The target was an HRDC domain-containing protein from Desulfovibrionaceae, possibly a single domain of it: MKYAFFSVPVGCKESERELNSFCATHRILAVDKHFVVDSGSGFWTFCISYIGIDPVKSAPRQKVDYKEVLSESEFSVFAELRRLRKDLADKGGVPAYAVFTNEQLAAFVRDKIITKSGMESVAGVGAAKIKSYAEVFLPVLKKLFLDPDQTQSVSRDEANSNQNQ

The starting binder was a 123-residue nanobody: QVQLQESGGGLVQAGGSLRLSCAASGRTVSDLTIGWFRQAPGKEREFVTAIFSRIGATNYADSVKGRFTISRDNAKNTAYLQMNSLKPEDTAVYYCAGAKGIVGGRESWYDYWGQGTQVTVSS

Computed backbone of the complex, before any changes:
Amino acid sequence: MKYAFFSVPVGCKESERELNSFCATHRILAVDKHFVVDSGSGFWTFCISYIGIDPVKSAPRQKVDYKEVLSESEFSVFAELRRLRKDLADKGGVPAYAVFTNEQLAAFVRDKIITKSGMESVAGVGAAKIKSYAEVFLPVLKKLFLDPDQTQSVSRDEANSNQNQ
Amino acid sequence: QVQLQESGGGLVQAGGSLRLSCAASGRTVSDLTIGWFRQAPGKEREFVTAIFSRIGATNYADSVKGRFTISRDNAKNTAYLQMNSLKPEDTAVYYCAGAKGIVGGRESWYDYWGQGTQVTVSS
């Protein structure tokens, strides 16, 4: 059994979405909530008890060590997707989790997702995220899953001197 | 400081083939996402294809899938657009564009642009 803690300011839709996304992607055992008022501002505080697959001692709020839960090949793909996410987030001026969460990226890797319908099957991935990001993520996923040796061997391409195609 | 220069445009008959080149200077071509855009007379510039920074994954507009192939040659610091089964509607000025990191098909995401090369496909 694990605990997750959320603080949701009244009317903050971003925090509300984060809470709802967590609940949709985890097996929730209990939700304890408390309303706190400080200097005229209201906040909802949540302690969510849930079932997680984790090592004992995740002391400083570190949620998941993906190096331990993914195979070496899976972690390599996951790392590339995190790099891609950062590029898109930086260009779009948004936080990285607004593109895809770490759990969503890990699901793409574990399930070897290479289609839009596959991406939509992942919790929290709806039509808006598909419209915004699938055009970049799907080519990368296809490249990494369907032709993994190409990334090691392609530093230079003599085949481009061929003119018959 | 990155500079891109297109070449290889020209006149070709429908059904024919043409290869465009995009020579990069000031930065290694594999460190950029290289995209091709085209603008037909009286139309807005549209995305054609891109080869992504580092990984070399590719993305194609639906109108060119199966006919066009993007590639790169790191030794020559050049990206290529092989255009096969050309149609009159492919007639346009073709632009090579570059971006740091991986980006999608929106032209505003590309920082570096070539001057363009004319491709004319006759019926």

Residues are numbered sequentially along each chain, without an antibody numbering scheme. The structures were modeled rather than measured, so every effect on binding should be read as a prediction.

The site lay mainly on helices of the target, where the nonpolar Leu84, Val136, Pro139 and Val140 sat among charged residues. In the binder's CDR2 loop, Phe52, Ala57 and Asn59 gathered around the target's Pro139, while Arg54 formed a salt bridge with the target's Glu80. In CDR3, Ile102 met the target's Leu84 and Asp87, and Val103, Trp109 and Asp111 engaged the target's Lys91. This design was the first running best.

## Step 1: Positions 52, 54 and 111

Changing Phe52 to Glu, Arg54 to Lys and Asp111 to Asn was predicted to impair binding severely. The model could not place the variant reliably. Phe52 had rested on the target's Val136, Pro139 and Val140, an unwelcoming surface for a charge, while Arg54 and Asp111 had each made a salt bridge. Any of the three substitutions could have contributed, and the starting design remained the running best.

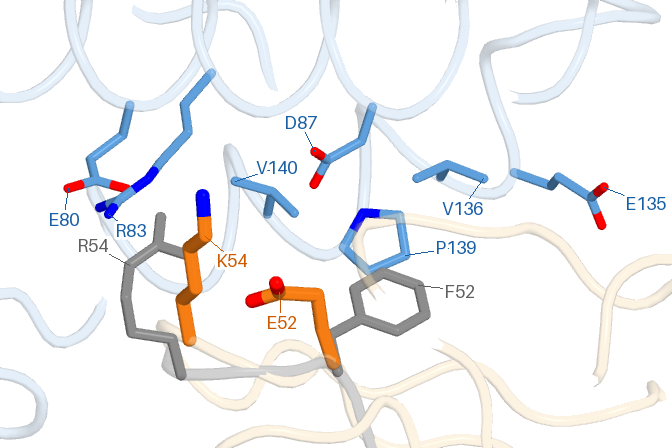
Arg54 to Lys and Phe52 to Glu overlaid on the earlier pose, with old side chains gray, new ones orange and target residues, including Glu80 and Val140, blue. Dashes in these pictures mark polar contacts in a single prediction; the discussion ignores those that don't recur across predictions.

## Step 2: Position 55

With Ile55 changed to Val, computed binding went up. Isoleucine had only grazed the target's Glu80, Val140, Lys143 and Thr151, whereas valine settled against Glu80, Val140, Lys143 and Leu144. Elsewhere, Arg54 gained a salt bridge to the target's Asp87 and Trp109 a backbone hydrogen bond to its Lys91, though Asn59 lost its packing on Pro139. Being one carbon smaller may have let valine seat the loop more closely. Val55 was carried forward.

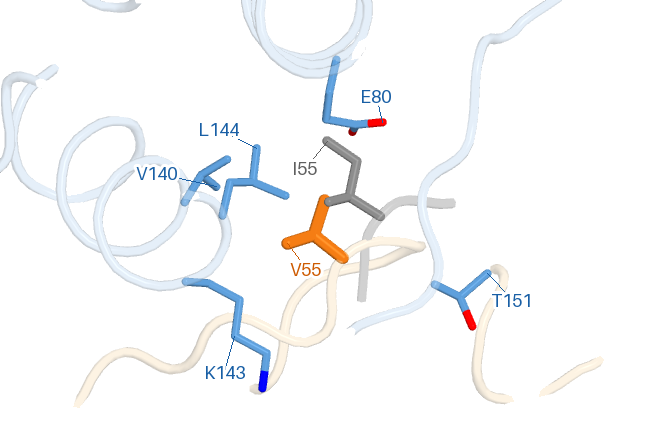
Ile55 to Val, with the target's Glu80, Val140, Lys143 and Leu144.

## Step 3: Positions 54, 55 and 57

Arg54 to Lys, Val55 to Tyr and Ala57 to Thr together made the nanobody much less likely to bind, by the model. No dependable pose emerged. Val55 and Ala57 had both lain against the target's Val140 and Lys143, so larger side chains may have crowded that surface, although the arginine's loss could also have mattered. The running best stood.

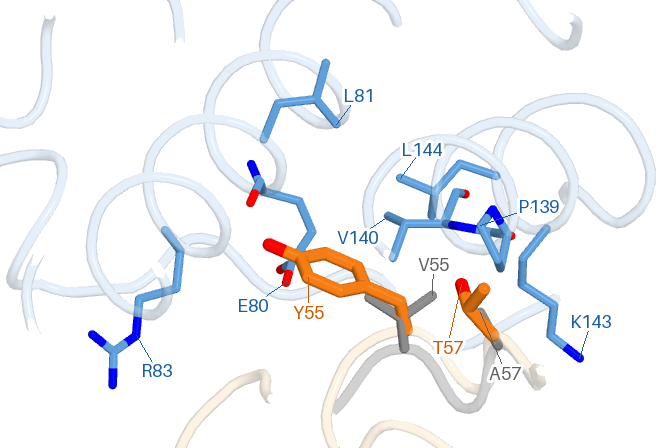
Val55 to Tyr and Ala57 to Thr on the earlier pose, near the target's Glu80, Val140 and Lys143.

## Step 4: Position 57

Predicted affinity decreased sharply when Ala57 alone was changed to Trp. Alanine had fitted against the target's Pro139, Val140 and Lys143, but the variant had no convincing placement. A space that suited a methyl group probably could not hold a double ring, however hydrophobic. Ala57 stayed.

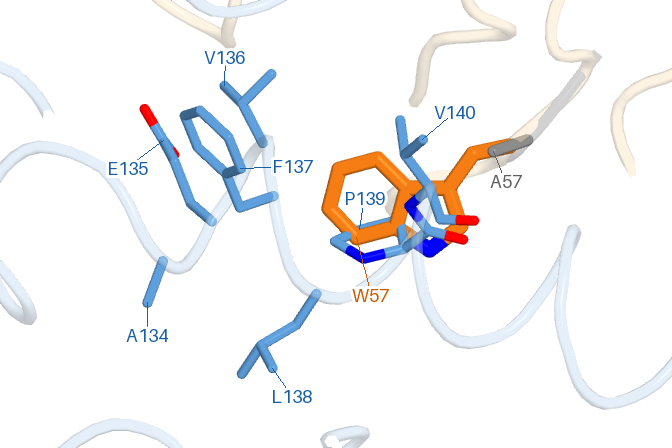
Ala57 to Trp on the earlier pose, beside the target's Val136, Pro139 and Val140.

## Step 5: Position 105

Gly105 to Ser, in CDR3, was predicted to boost binding. Glycine had made only glancing contact with the target's Glu135, while serine hydrogen-bonded to it through both backbone and side chain. A hydroxyl can donate a hydrogen bond to a carboxylate while adding little bulk, which likely explains the gain. Ser105 joined Val55 in the running best.

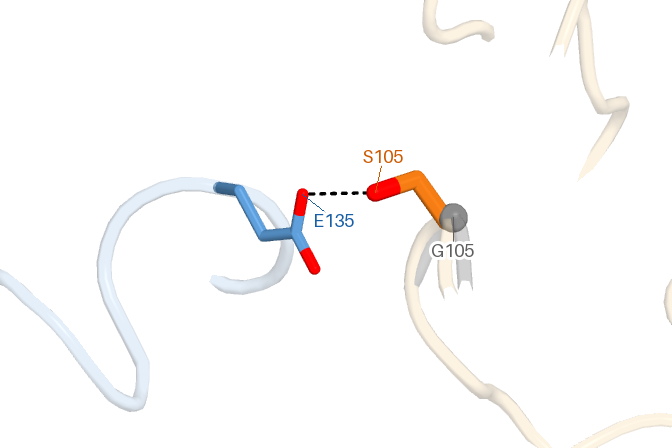
Gly105 to Ser beside the target's Glu135, with the old binder overlaid on the new pose.

## Step 6: Position 102

Replacing Ile102 with Asp sent computed binding steeply down. Isoleucine had leaned on the target's Leu84, with a backbone hydrogen bond to Asp87, and the variant could not be positioned with confidence. Aspartate offered less nonpolar surface and brought a negative charge near Asp87, both plausible penalties. The substitution was dropped.

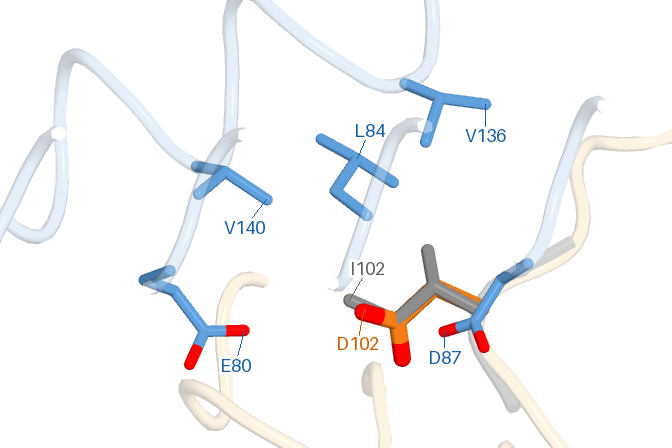
Ile102 to Asp on the earlier pose, with the target's Glu80, Leu84 and Asp87.

## Step 7: Positions 54, 57 and 109

The combination of Arg54 to Ala, Ala57 to Phe and Trp109 to Ser was predicted to diminish binding greatly. It left the pose uncertain. Alanine could not replace arginine's salt bridges to the target's Glu80 and Asp87, phenylalanine again put a ring at position 57, and Trp109 had been hydrogen-bonded through the backbone to the target's Lys91. These effects could not be separated, and none of the substitutions was kept.

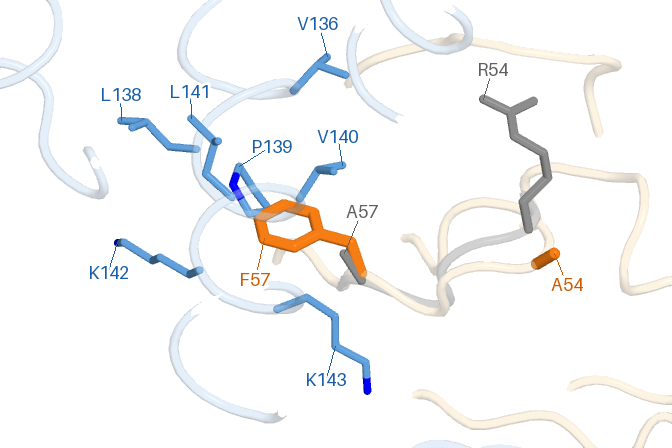
Ala57 to Phe and Arg54 to Ala on the earlier pose, with the target's Pro139, Val140 and Lys143.

## Step 8: Position 54

Arg54 to Lys, this time alone, caused a large decrease in predicted affinity. Arginine had bridged the target's Glu80 and Asp87 and lain against Arg83 despite their like charges. Lysine held no consistent contact, the pose moved, and Val55 lost its packing on the target's Glu80 and Lys143. Positive charge was apparently not enough: arginine's longer side chain ends in a flat guanidinium group that can offer hydrogen bonds in several directions. Arg54 was retained.

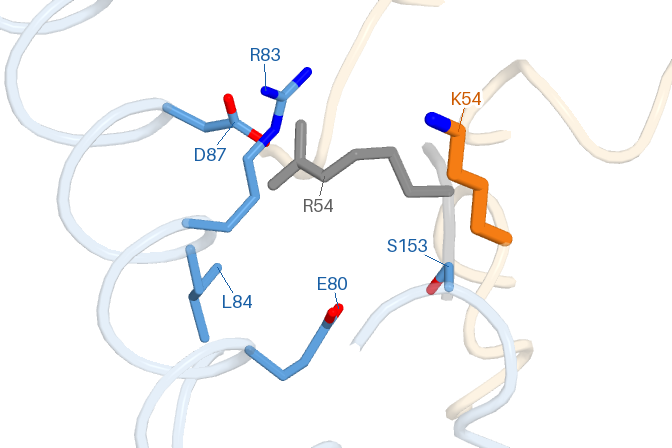
Arg54 to Lys, with the target's Glu80, Arg83 and Asp87.

## Step 9: Position 105

Changing Ser105 to His was predicted to impair binding markedly. Histidine still lay against the target's Glu135, but serine's hydrogen bonds were gone and the binder shifted. The ring was probably too large to reproduce the hydroxyl's geometry, so the running best kept serine.

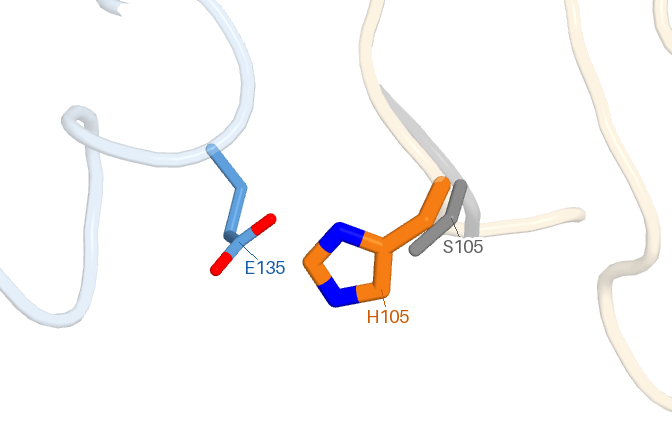
Ser105 to His, next to the target's Glu135.

## Step 10: Position 105

With Ser105 changed to Arg, the model found the nanobody far less likely to bind. Arginine could in principle pair with the target's Glu135, yet serine's hydrogen bonds gave way to an unresolved pose. Together with the histidine result, this suggested that fit mattered more here than opposite charge. Ser105 remained.

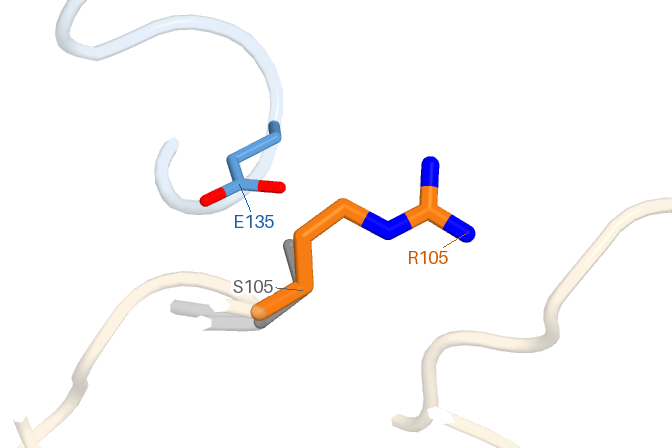
Ser105 to Arg on the earlier pose, beside the target's Glu135.

## Step 11: Positions 54, 102 and 104

Computed binding went far down with Arg54 to Ala, Ile102 to Asn and Gly104 to Leu. The complex had no reliable arrangement. The substitutions removed arginine's salt bridges, put a small polar group by the target's Leu84, and added bulk where glycine had skimmed the target's Glu135 and Val136. No single cause could be assigned, and the running best was unchanged.

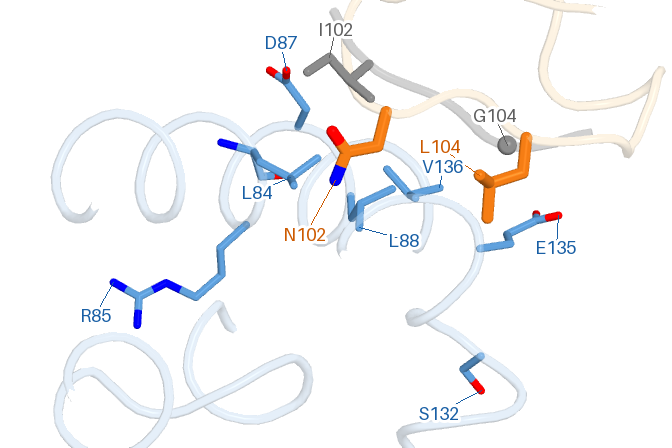
Ile102 to Asn and Gly104 to Leu on the earlier pose, with the target's Leu84, Asp87, Glu135 and Val136.

## Step 12: Position 55

Returning Val55 to Ile decreased predicted affinity. Valine had been packing against the target's Glu80, Lys143 and Leu144, and isoleucine traded Leu144 for Val140. The pose shifted, and Arg54 lost its bridge to the target's Asp87. As in step 2, one extra carbon seemed to affect how the neighboring residue sat. Val55 stayed.

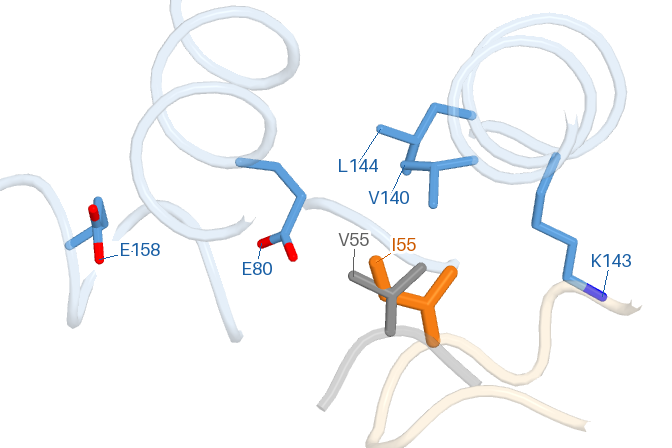
Val55 to Ile, with the target's Glu80, Val140, Lys143 and Leu144.

## Step 13: Position 52

Phe52 to Asn was predicted to diminish binding drastically. The ring had covered the target's Val136, Pro139 and Val140, and without it the model settled on no trustworthy pose. A short polar amide is presumably a poor cover for this hydrophobic patch, which also fits the glutamate variant of step 1. Phe52 was kept.

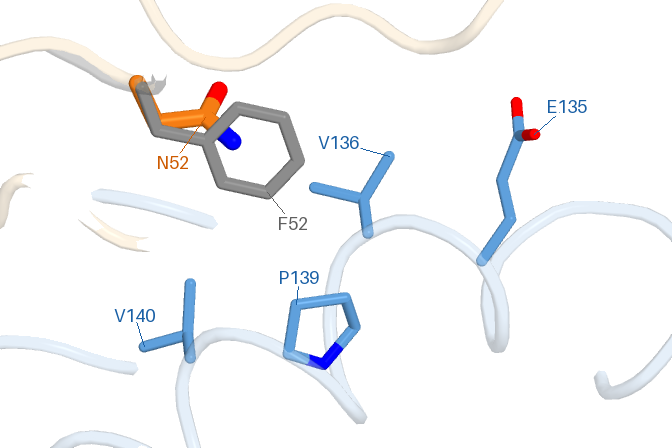
Phe52 to Asn on the earlier pose, with the target's Val136, Pro139 and Val140.

## Step 14: Position 55

When Val55 was changed to Ser, computed binding dropped heavily. Valine's packing on the target's Glu80, Lys143 and Leu144 was replaced by an uncertain placement. Smaller was therefore not simply better: the position appeared to need a compact side chain that was also nonpolar. The running best held.

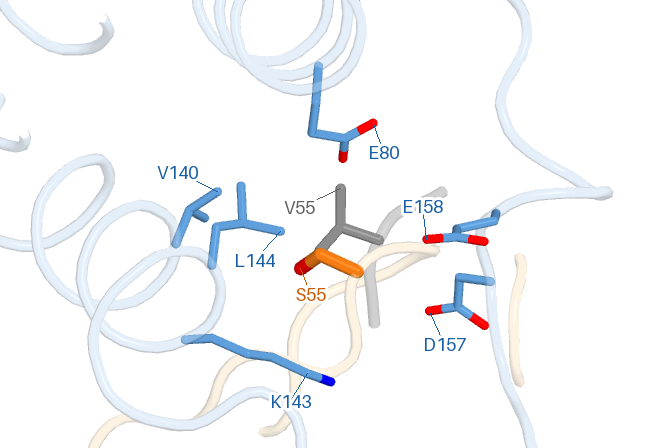
Val55 to Ser, with the target's Glu80, Lys143 and Leu144.

## Step 15: Positions 54, 58 and 104

Arg54 to Gln, Thr58 to Asp and Gly104 to Ala jointly brought a large fall in predicted affinity. The model gave no firm pose. Thr58 had only brushed the target's Pro139, and Gly104 its Glu135 and Val136. Neutral glutamine could not make arginine's salt bridges, a likely cause given step 8, though one not isolated here. All three substitutions were discarded.

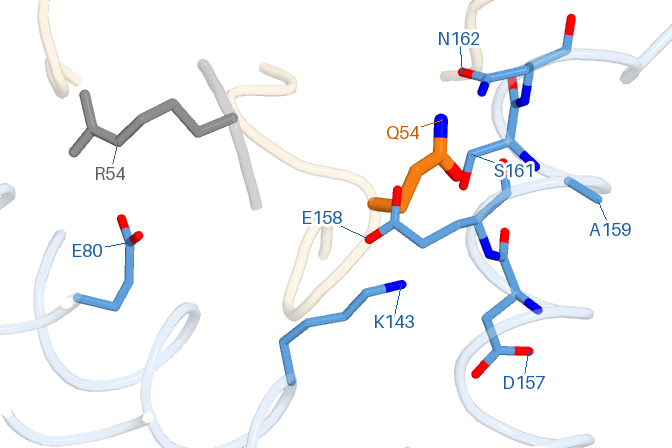
Arg54 to Gln on the earlier pose, with the target's Glu80, Lys143 and Glu158.

## Step 16: Positions 59, 102 and 104

Asn59 to Ala, Ile102 to Tyr and Gly104 to Asn together were predicted to improve binding. Tyrosine preserved isoleucine's contact with the target's Leu84 and the backbone hydrogen bond to Asp87. It also packed against Glu80, Asp87, Val136 and Val140 and hydrogen-bonded to Glu80. An aromatic ring tipped with a hydroxyl plausibly suited this nonpolar surface edged with acids. Asn104 rested on the target's Glu135, which glycine had scarcely reached, while position 59 stayed peripheral.

The pose shifted as well. Arg54 gained packing on the target's Glu80 and Trp109 on its Leu88, but Phe52 lost Val140, Val55 lost Lys143, and the bridge from Arg54 to Asp87 disappeared. The gain could be credited only to the three substitutions as a set, and all entered the running best.

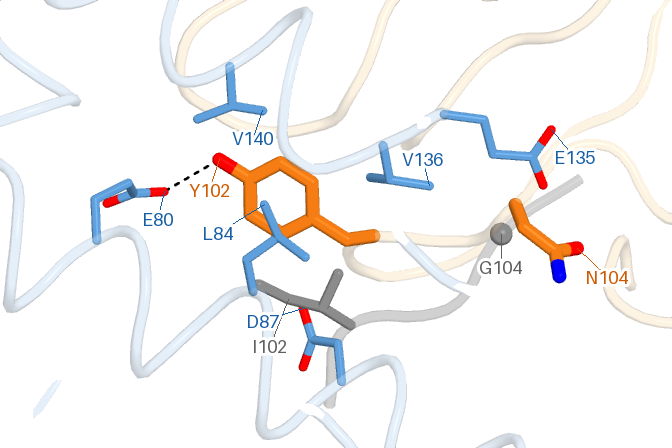
Ile102 to Tyr and Gly104 to Asn, with the target's Glu80, Leu84, Asp87, Glu135, Val136 and Val140.

## Step 17: Position 101

Gly101 to Lys left the nanobody much less likely to bind, by the model. Glycine had lightly touched the target's Asp87, but adding an opposite charge yielded no credible pose. The contacts did not show why; crowding, repulsion from the target's Lys91 or lost loop flexibility were all possible. Gly101 was retained.

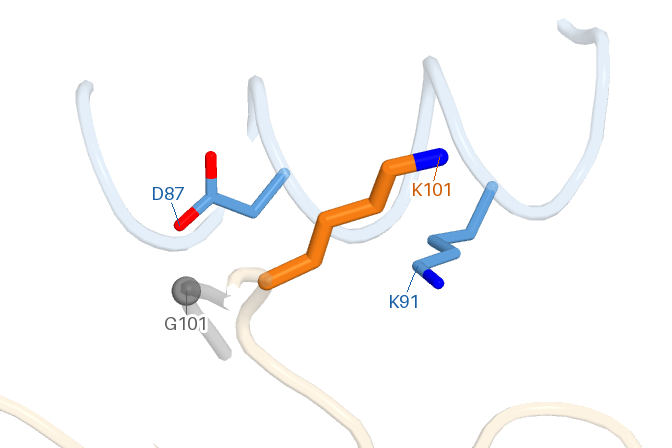
Gly101 to Lys on the earlier pose, with the target's Asp87 and Lys91.

## The design and its target

The overall best came from step 16 and carried Val55, Ala59, Tyr102, Asn104 and Ser105. Its modeled interface was confident, and it was predicted to bind far better than the starting design.

Its sequence was: QVQLQESGGGLVQAGGSLRLSCAASGRTVSDLTIGWFRQAPGKEREFVTAIFSRVGATAYADSVKGRFTISRDNAKNTAYLQMNSLKPEDTAVYYCAGAKGYVNSRESWYDYWGQGTQVTVSS

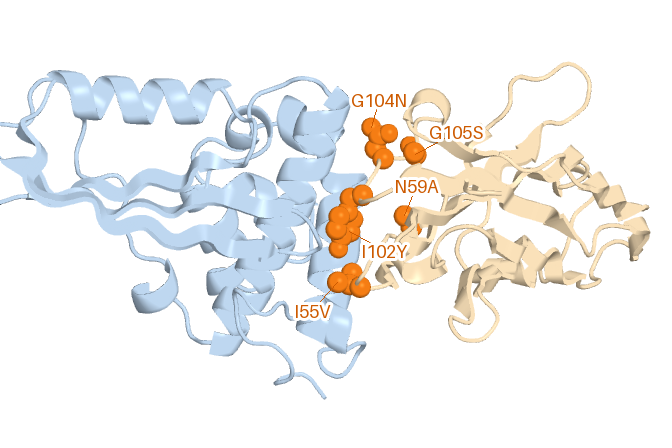
The final complex, with the target pale blue, the binder pale orange and side chains that differ from the start as orange spheres.

In CDR2, the predictions favored a large nonpolar ring at position 52 over the target's Val136 and Pro139, and arginine specifically at 54, paired with Glu80. They favored compact nonpolar side chains nearby: valine at 55 against the target's Leu144, and alanine at 57 against Pro139, Val140 and Lys143.

In CDR3, they favored a small hydrogen-bond donor at 105 for the target's Glu135. Tyrosine at 102, spanning the target's Leu84, Val136 and Val140 and reaching Glu80, was favored in company with Asn104 and Ala59. Val103, Trp109 and Asp111 held the target's Lys91, though none was tested alone.

The predictions argued against small polar side chains at 52 and 55, aspartate at 102, and bulk at 57 and 105. They also disfavored adding a positive charge at 101 or 105 merely because an acidic target residue lay nearby.